Engineer: The target is a virion structural protein from an unclassified Caudoviricetes phage, possibly just one domain: MSETLSVKRYIQASEIDDTLSDYIGRTFIVKRNGITTAVTLDKVKTNKIYLKRMGDRQDGFSLPRAEFGKYYQLAP

The starting nanobody, numbered sequentially like the target, is: QVQLVESGGGSVQAGGSLRLSCAASGYISRFAIVGWFRQAPGKEREGVAALLVDVKLPYYADSVKGRFTVSLDNAKNTVYLQMNSLKPEDTALYYCAADTQLRGSFSDSSQYNYWGQGTQVTVSA

In silico complex, binder last:
Amino acid sequence: MSETLSVKRYIQASEIDDTLSDYIGRTFIVKRNGITTAVTLDKVKTNKIYLKRMGDRQDGFSLPRAEFGKYYQLAP
Amino acid sequence: QVQLVESGGGSVQAGGSLRLSCAASGYISRFAIVGWFRQAPGKEREGVAALLVDVKLPYYADSVKGRFTVSLDNAKNTVYLQMNSLKPEDTALYYCAADTQLRGSFSDSSQYNYWGQGTQVTVSA
């Protein structure tokens, strides 16, 4: 049992768009132009998603909801 | 049950270097995050560094940024903490911790469900 590998699942944010509010507090990953960023889902609004960068300082920012769905994946 | 075992601690003069190892008894890839914590006598445990295992994305506390580097050797199921330019203030018991999920701040010890026993680092003036 302890030696069984768990399969980690990353889910595209667009696949859970209808239920995004259930994932507030969860970590999402984005890879763009060779750069990987981890963020925490902070708030979900009709056309905007509010995120906090994962790190010692959790700076907030927002982006269009469609862009979030296109580029971000829910981390395990 | 996977165990985490730290090694590489010891005594060094200020300005020196040490490399800590955190070896997993199973596959390190089962974890989403591996973190390093430290606790000095009379102080609260604090997050030092972390690595998001799948994407190898590191995070550091401001107090160690530029001096410490976290890295992963998947083949050896081991995460390393390279500590350079050590200061007496770095003296502490260093712990490796891990979790299968990624949530919140890397420095929140309550996020981590797997812990090593700790390895002592002592830095002399």

Which site are we looking at?

Analyst: Target strands spanning Gly25 to Ile29 and Thr36 to Thr40, with loop residues including Lys8, Tyr10, Met54, Gly55, Ala75 and Pro76. Every structure and binding effect here is calculated and would need checking at the bench. The starting nanobody has no reliable pose, so no contacts can be assigned.

Engineer: Is the nanobody mutant Val55Leu + Leu57Val + Tyr59Ser + Thr100Met, in CDR2 and CDR3, worth synthesizing for tighter binding?

Analyst: No, it is predicted to bind worse. It also lacks a clear pose, leaving no contacts to explain why.

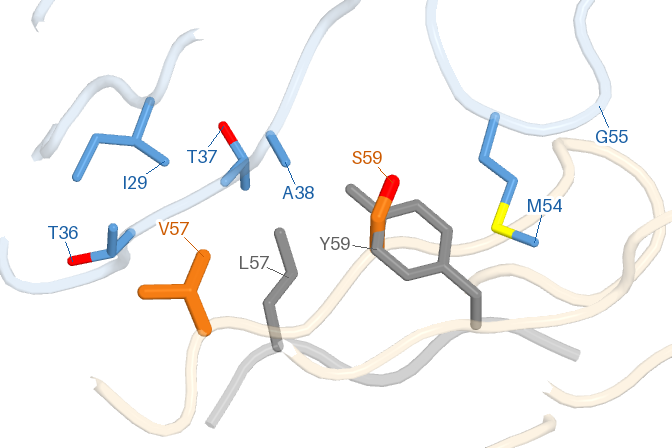
Leu57Val + Tyr59Ser near target Thr36 and Met54, with old side chains gray, new ones orange and target residues blue. Here and below, any dashes link polar atoms that lie close in one sampled model; the description keeps to bonds found in a majority of the models.

Engineer: Would Tyr27Asn + Leu52Tyr + Tyr59Trp, in CDR1 and CDR2, hold the target more firmly?

Analyst: Less firmly, by prediction, and again without a settled pose. The start remains the working design.

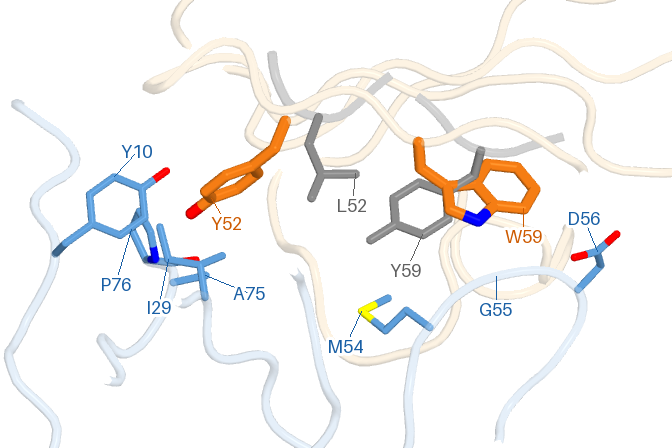
Leu52Tyr + Tyr59Trp near target Ile29 and Met54.

Engineer: Does Val55Phe + Leu102Thr, in CDR2 and CDR3, cost us any binding?

Analyst: No, the predicted gain is large, and this becomes the working design. Phe55 nestles against target Tyr10, Ile29, Ala75 and Pro76, a hydrophobic patch suited to an aromatic ring. Thr102 rests on target Thr27 and forms backbone hydrogen bonds with it and Pro76. Either edit, or both, could be responsible.

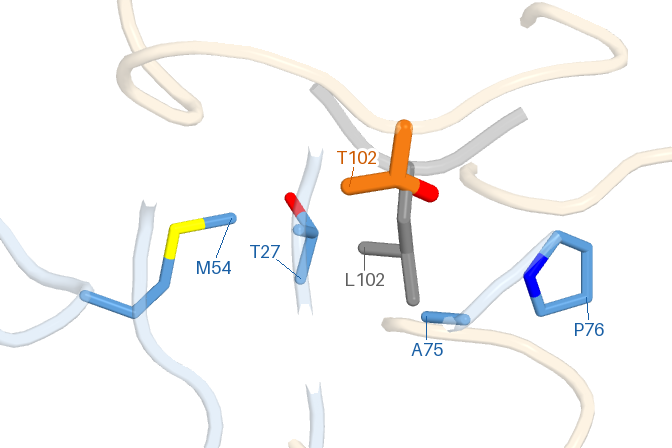
Leu102Thr near target Thr27 and Pro76.

Engineer: In CDR3, Gln101 touches target Pro76, and Phe106 lies on target Gly55 and Asp56. Is Gln101Tyr + Phe106Leu worth making?

Analyst: No, it probably binds far worse. The model cannot place it reliably. Leucine may cover that surface less well than a flat ring, or tyrosine may crowd its neighbours.

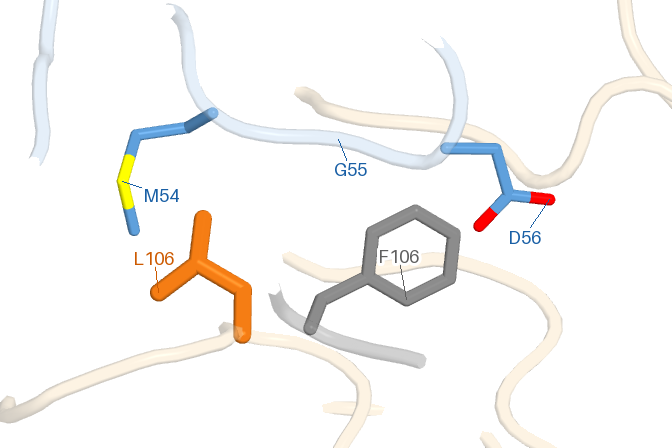
Phe106Leu near target Gly55 and Asp56.

Engineer: Leu57 leans on target Thr36. Would Leu57Thr + Phe106Thr grip more firmly?

Analyst: Far less firmly in the model, with no dependable pose. Both edits shrink hydrophobic side chains, probably sacrificing packing.

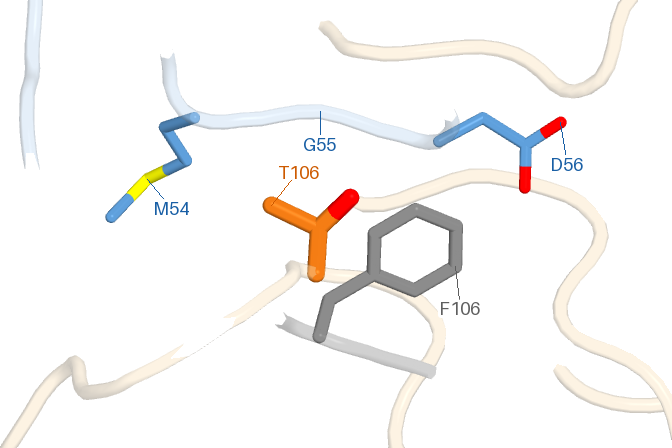
Phe106Thr near target Met54, Gly55 and Asp56.

Engineer: Arg103 lies against target Arg26 despite their like charges, and Gly104 bonds backbone to backbone with target Gly25. Does Phe55Val + Arg103Asn + Gly104Ser cost anything?

Analyst: Yes, much predicted binding is lost, along with the pose. Removing the ring or adding a side chain at 104 could outweigh any relief from repulsion.

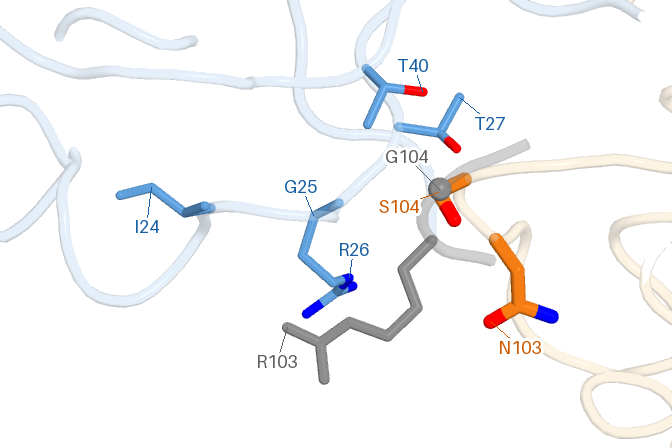
Arg103Asn + Gly104Ser near target Gly25 and Arg26.

Engineer: Thr102 sits on target Thr27, Phe106 on target Gly55 and Asp56, and Gln111 has no steady partner. Is Thr102Ala + Phe106Trp + Gln111Asn worth synthesizing?

Analyst: Yes, it is predicted to bind better, and it becomes the working design. Ala102 keeps the backbone bonds, so threonine's hydroxyl looks dispensable. Trp106 lies on target Gly55, where a broad ring may fit well, while Asn111 stays uninvolved. No edit can be credited alone.

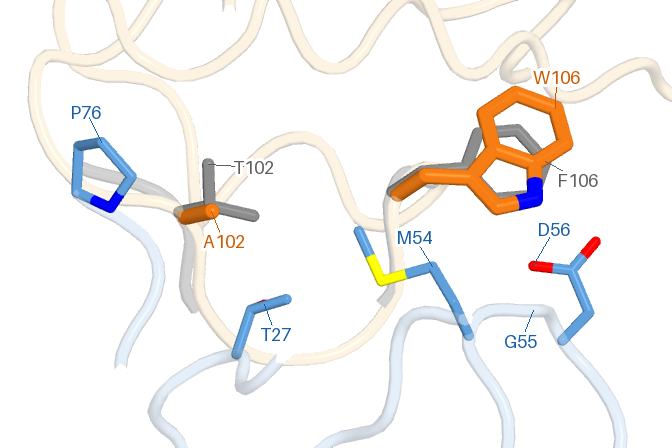
Thr102Ala + Phe106Trp near target Thr27 and Gly55.

Engineer: Ala102 and Gly104 bond through their backbones to target Thr27, Pro76, Gly25 and Thr40. Would Ala102Trp + Gly104Thr hold on more firmly?

Analyst: No, the predicted hold is far weaker and the pose uncertain. Added bulk probably keeps the backbones apart.

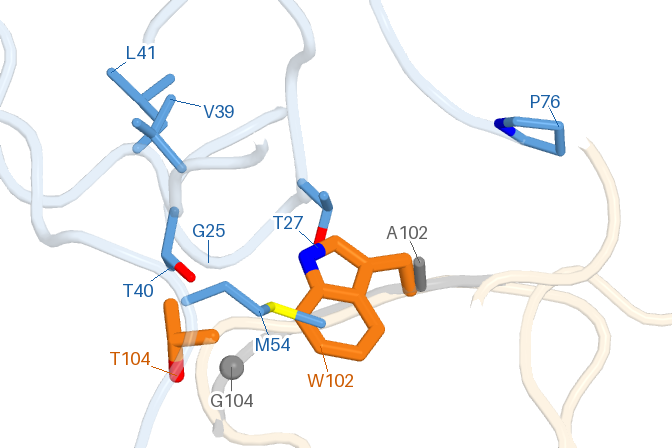
Ala102Trp + Gly104Thr, laid onto the earlier pose, near target Gly25, Thr27 and Thr40.

Engineer: Ala32 in CDR1 touches target Pro76, and Ser109 has no lasting contact. Is there a price for Ala32Ser + Ser109Pro?

Analyst: Yes, a large predicted loss. Ser32 hydrogen-bonds to the backbone of target Pro76, but Ala102 loses its bond there and Phe55 leaves target Ala75. Pro109, though not in contact, may distort CDR3.

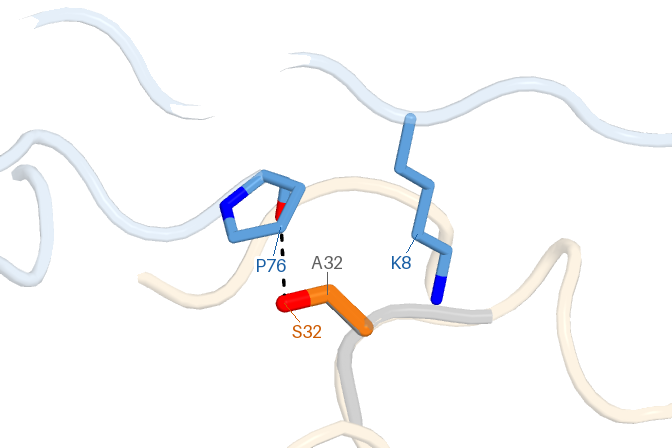
Ala32Ser near target Lys8 and Pro76, with the old binder laid onto the new pose.

Engineer: Pro58, Asp99 and Asn113 make no steady target contact. Is Pro58Thr + Asp99Ser + Asn113Asp worth making?

Analyst: Probably not; predicted binding looks unchanged. The replacements also stay off the target, although Phe55 now reaches target Thr36. The working design stands.

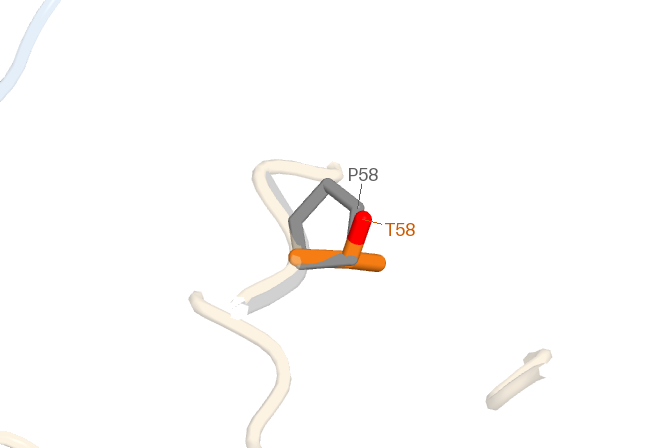
Pro58Thr, with no target residue close enough to draw.

Engineer: Asp54 makes a salt bridge with target Lys8 and a hydrogen bond to Tyr10. Phe55 covers its patch, Gln101 now meets target Arg26, and Ala102 sits on target Thr27. Would Asp54Met + Phe55Met + Gln101Met + Ala102Ser bind more firmly?

Analyst: Less firmly, the model suggests. The methionines keep the packing, but Asp54's polar bonds vanish. Ser102 adds a hydrogen bond to target Thr27 while losing the one to Pro76, which Ala32 also leaves. Packing alone apparently cannot replace those bonds.

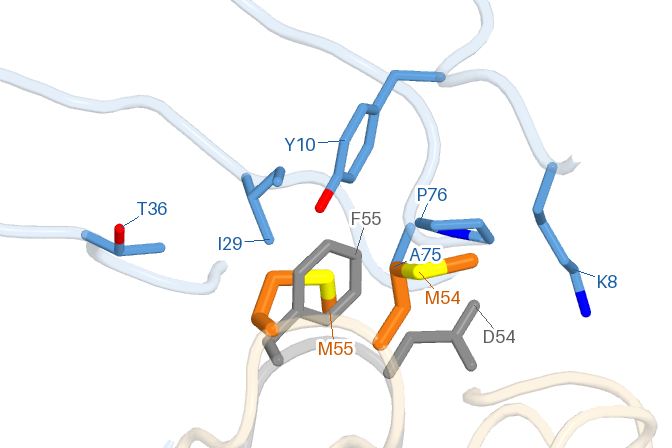
Asp54Met + Phe55Met near target Lys8, Tyr10 and Ile29.

Engineer: Tyr59 rests on target Met54. Does Asp54Met + Tyr59Phe + Ala102Leu + Gly104Asn, which also changes the salt-bridge and backbone-bonding positions, cost us?

Analyst: Yes, heavily in prediction. The earlier Asp54Met mutant keeps a pose and this one does not, so I suspect crowding at 102 and 104.

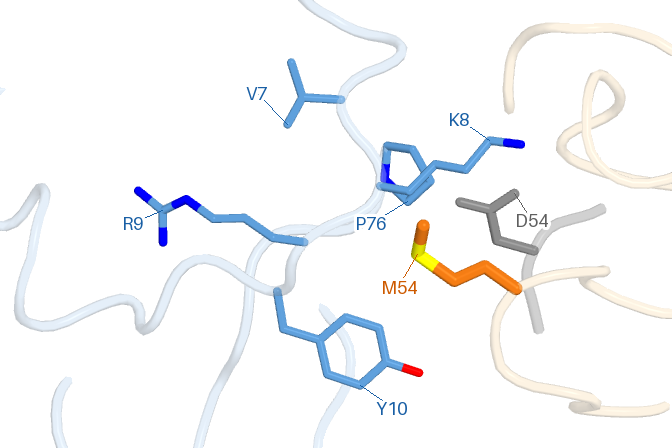
Asp54Met near target Lys8 and Tyr10.

Engineer: Thr100 only grazes target Pro76, and Ser105 has no steady partner. Is Tyr59Ile + Thr100Gly + Gly104Asn + Ser105Lys worth synthesizing?

Analyst: No, it probably binds much worse, and no clear pose emerges. Replacing Gly104 is a recurring suspect, though losing Tyr59's ring may contribute.

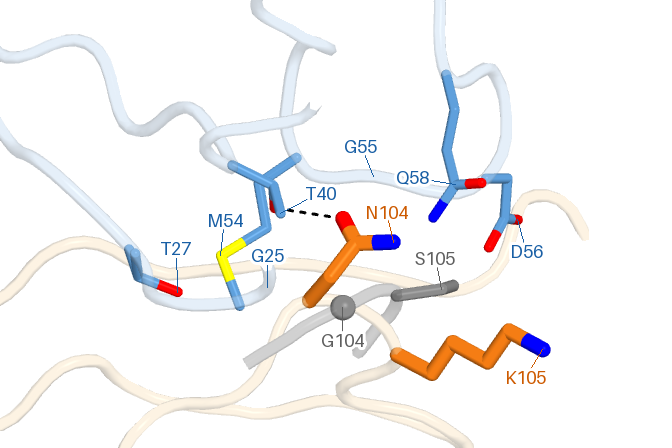
Gly104Asn + Ser105Lys near target Gly25, Thr40 and Gln58.

Engineer: Ile28 is off the interface, while Ala32 and Gln101 touch target Pro76 and Arg26 respectively. Would Ile28Thr + Ala32Ser + Gln101Val hold more firmly?

Analyst: About as firmly, by prediction, so it is not kept. Ser32 again bonds to target Pro76, and Val101 packs against target Arg26, which Arg103 leaves. Since serine is tolerated here, Ser109Pro looks the likelier cause of the earlier loss.

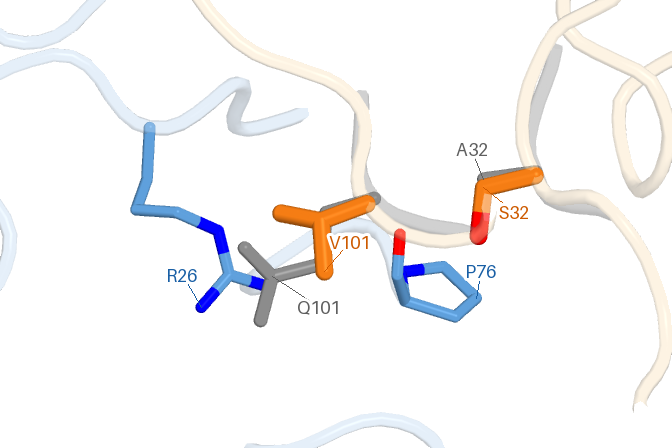
Ala32Ser + Gln101Val near target Arg26 and Pro76.

Engineer: Asp54 and Phe55 share target Tyr10, and Gln101 lies on target Arg26. Does Asp54Gly + Phe55Val + Gln101Thr cost binding?

Analyst: Yes, the computed loss is large. Gly54 has no salt bridge and only brushes target Tyr10, while Val55 reaches just Tyr10 and Thr36. Thr101 keeps its contact and Leu57 gains target Thr37, but the stripped-down CDR2 probably matters more.

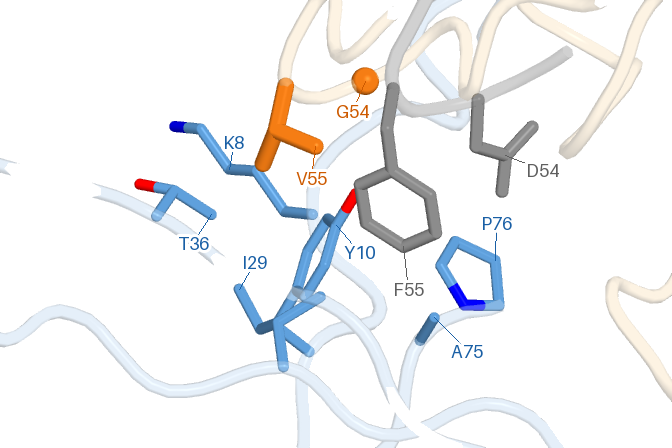
Asp54Gly + Phe55Val near target Lys8, Tyr10 and Ile29.

Engineer: In Ile28Thr + Pro58Thr + Asp99Ser + Gln101Val, only Gln101 starts with a target contact, at Arg26. Is it worth making?

Analyst: Yes, it is expected to bind better and becomes the working design. Val101 stays against target Arg26, and the others remain out of contact. Each edit has appeared in a neutral mutant, and their contacts don't explain the gain. They may subtly reshape the loops.

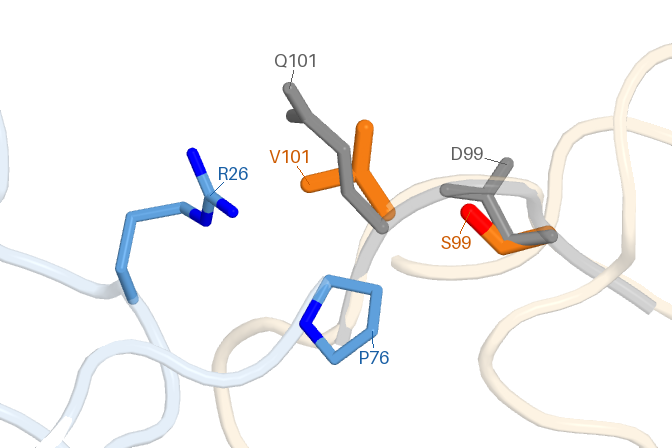
Asp99Ser + Gln101Val near target Arg26 and Pro76.

Engineer: Would Asp54Ile + Phe55Tyr + Arg103Met + Gly104Arg grip more firmly? Those positions engage target Lys8, the hydrophobic patch, Arg26 and Gly25, respectively.

Analyst: Far less firmly, the model says, with no trustworthy pose. Losing the salt bridge and crowding 104 could account for it, so tyrosine at 55 cannot be judged separately.

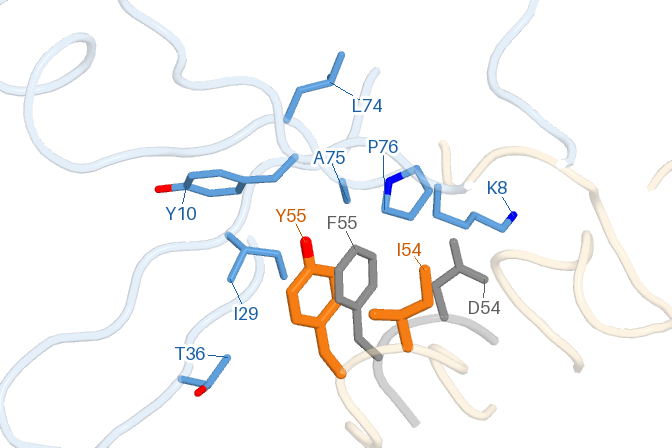
Asp54Ile + Phe55Tyr near target Lys8, Tyr10 and Ala75.

Engineer: Phe55 spans its patch, and Ala102 and Arg103 both engage target Arg26 and Thr27. Does Phe55Ile + Ala102Ser + Arg103Gln cost anything?

Analyst: Yes, predicted binding falls sharply. Ile55 reaches only target Ile29, and Asp54's salt bridge breaks. Ser102 gains a bond to target Thr27 but drops one to Arg26, while Gln103 loses its backbone bond to Thr27. New contacts with target Met54 and Gln58 don't compensate. The ring may help position Asp54.

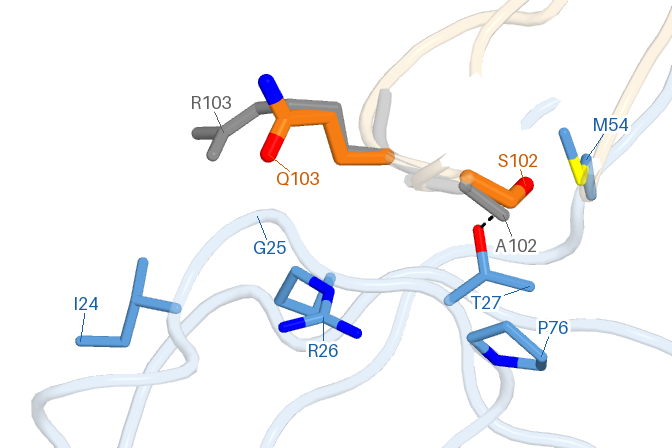
Ala102Ser + Arg103Gln near target Arg26 and Thr27.

Engineer: Arg30 sits near the like-charged target Lys8, Ala32 touches target Pro76, Leu52 skims target Thr27 and Ala38, and Gly104 pairs with target Gly25. Is Arg30Lys + Ala32Gly + Leu52Ile + Gly104Leu worth synthesizing?

Analyst: No, it probably binds far worse. Like every mutant replacing Gly104, it has no reliable pose. That suggests little room there, although that position is never changed alone.

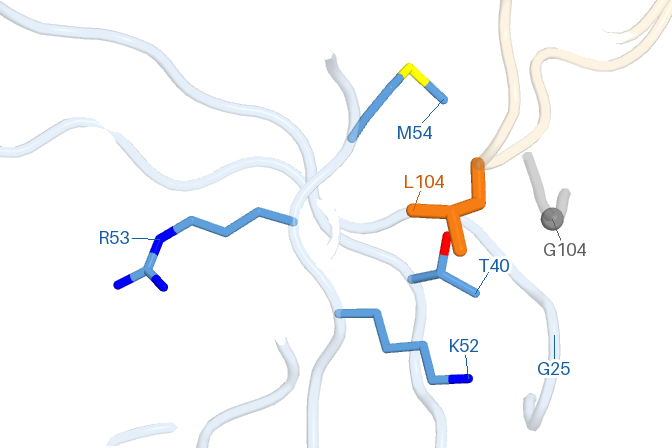
Gly104Leu near target Gly25, Thr40 and Met54.

Engineer: Which design comes out best overall?

Analyst: The one carrying Ile28Thr + Val55Phe + Pro58Thr + Asp99Ser + Gln101Val + Leu102Ala + Phe106Trp + Gln111Asn. It has a confidently modelled interface and is predicted to bind far better than the start: QVQLVESGGGSVQAGGSLRLSCAASGYTSRFAIVGWFRQAPGKEREGVAALLVDFKLTYYADSVKGRFTVSLDNAKNTVYLQMNSLKPEDTALYYCAASTVARGSWSDSSNYNYWGQGTQVTVSA

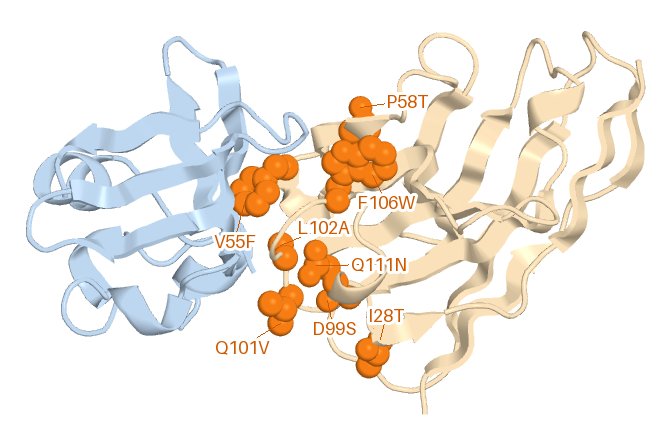
The whole final complex, target pale blue and binder pale orange, with side chains that differ from the start as orange spheres.

Engineer: What does this target want from a binder?

Analyst: The predictions favor a CDR3 backbone bonded along target Gly25 to Thr27, with a small residue at binder position 102 and glycine at 104. Val101 and Arg103 flank target Arg26, and an aromatic at 106 covers target Gly55. In CDR2 they favor Phe55 on target Tyr10, Ile29, Ala75 and Pro76, and an acidic Asp54 facing target Lys8, supported by packing from Leu57 and Tyr59.

With most edits tested only in groups, they argue against bulk at 102, any side chain at 104, aliphatic replacements at 55 or 106, removing the charge at 54 and, tentatively, proline at 109.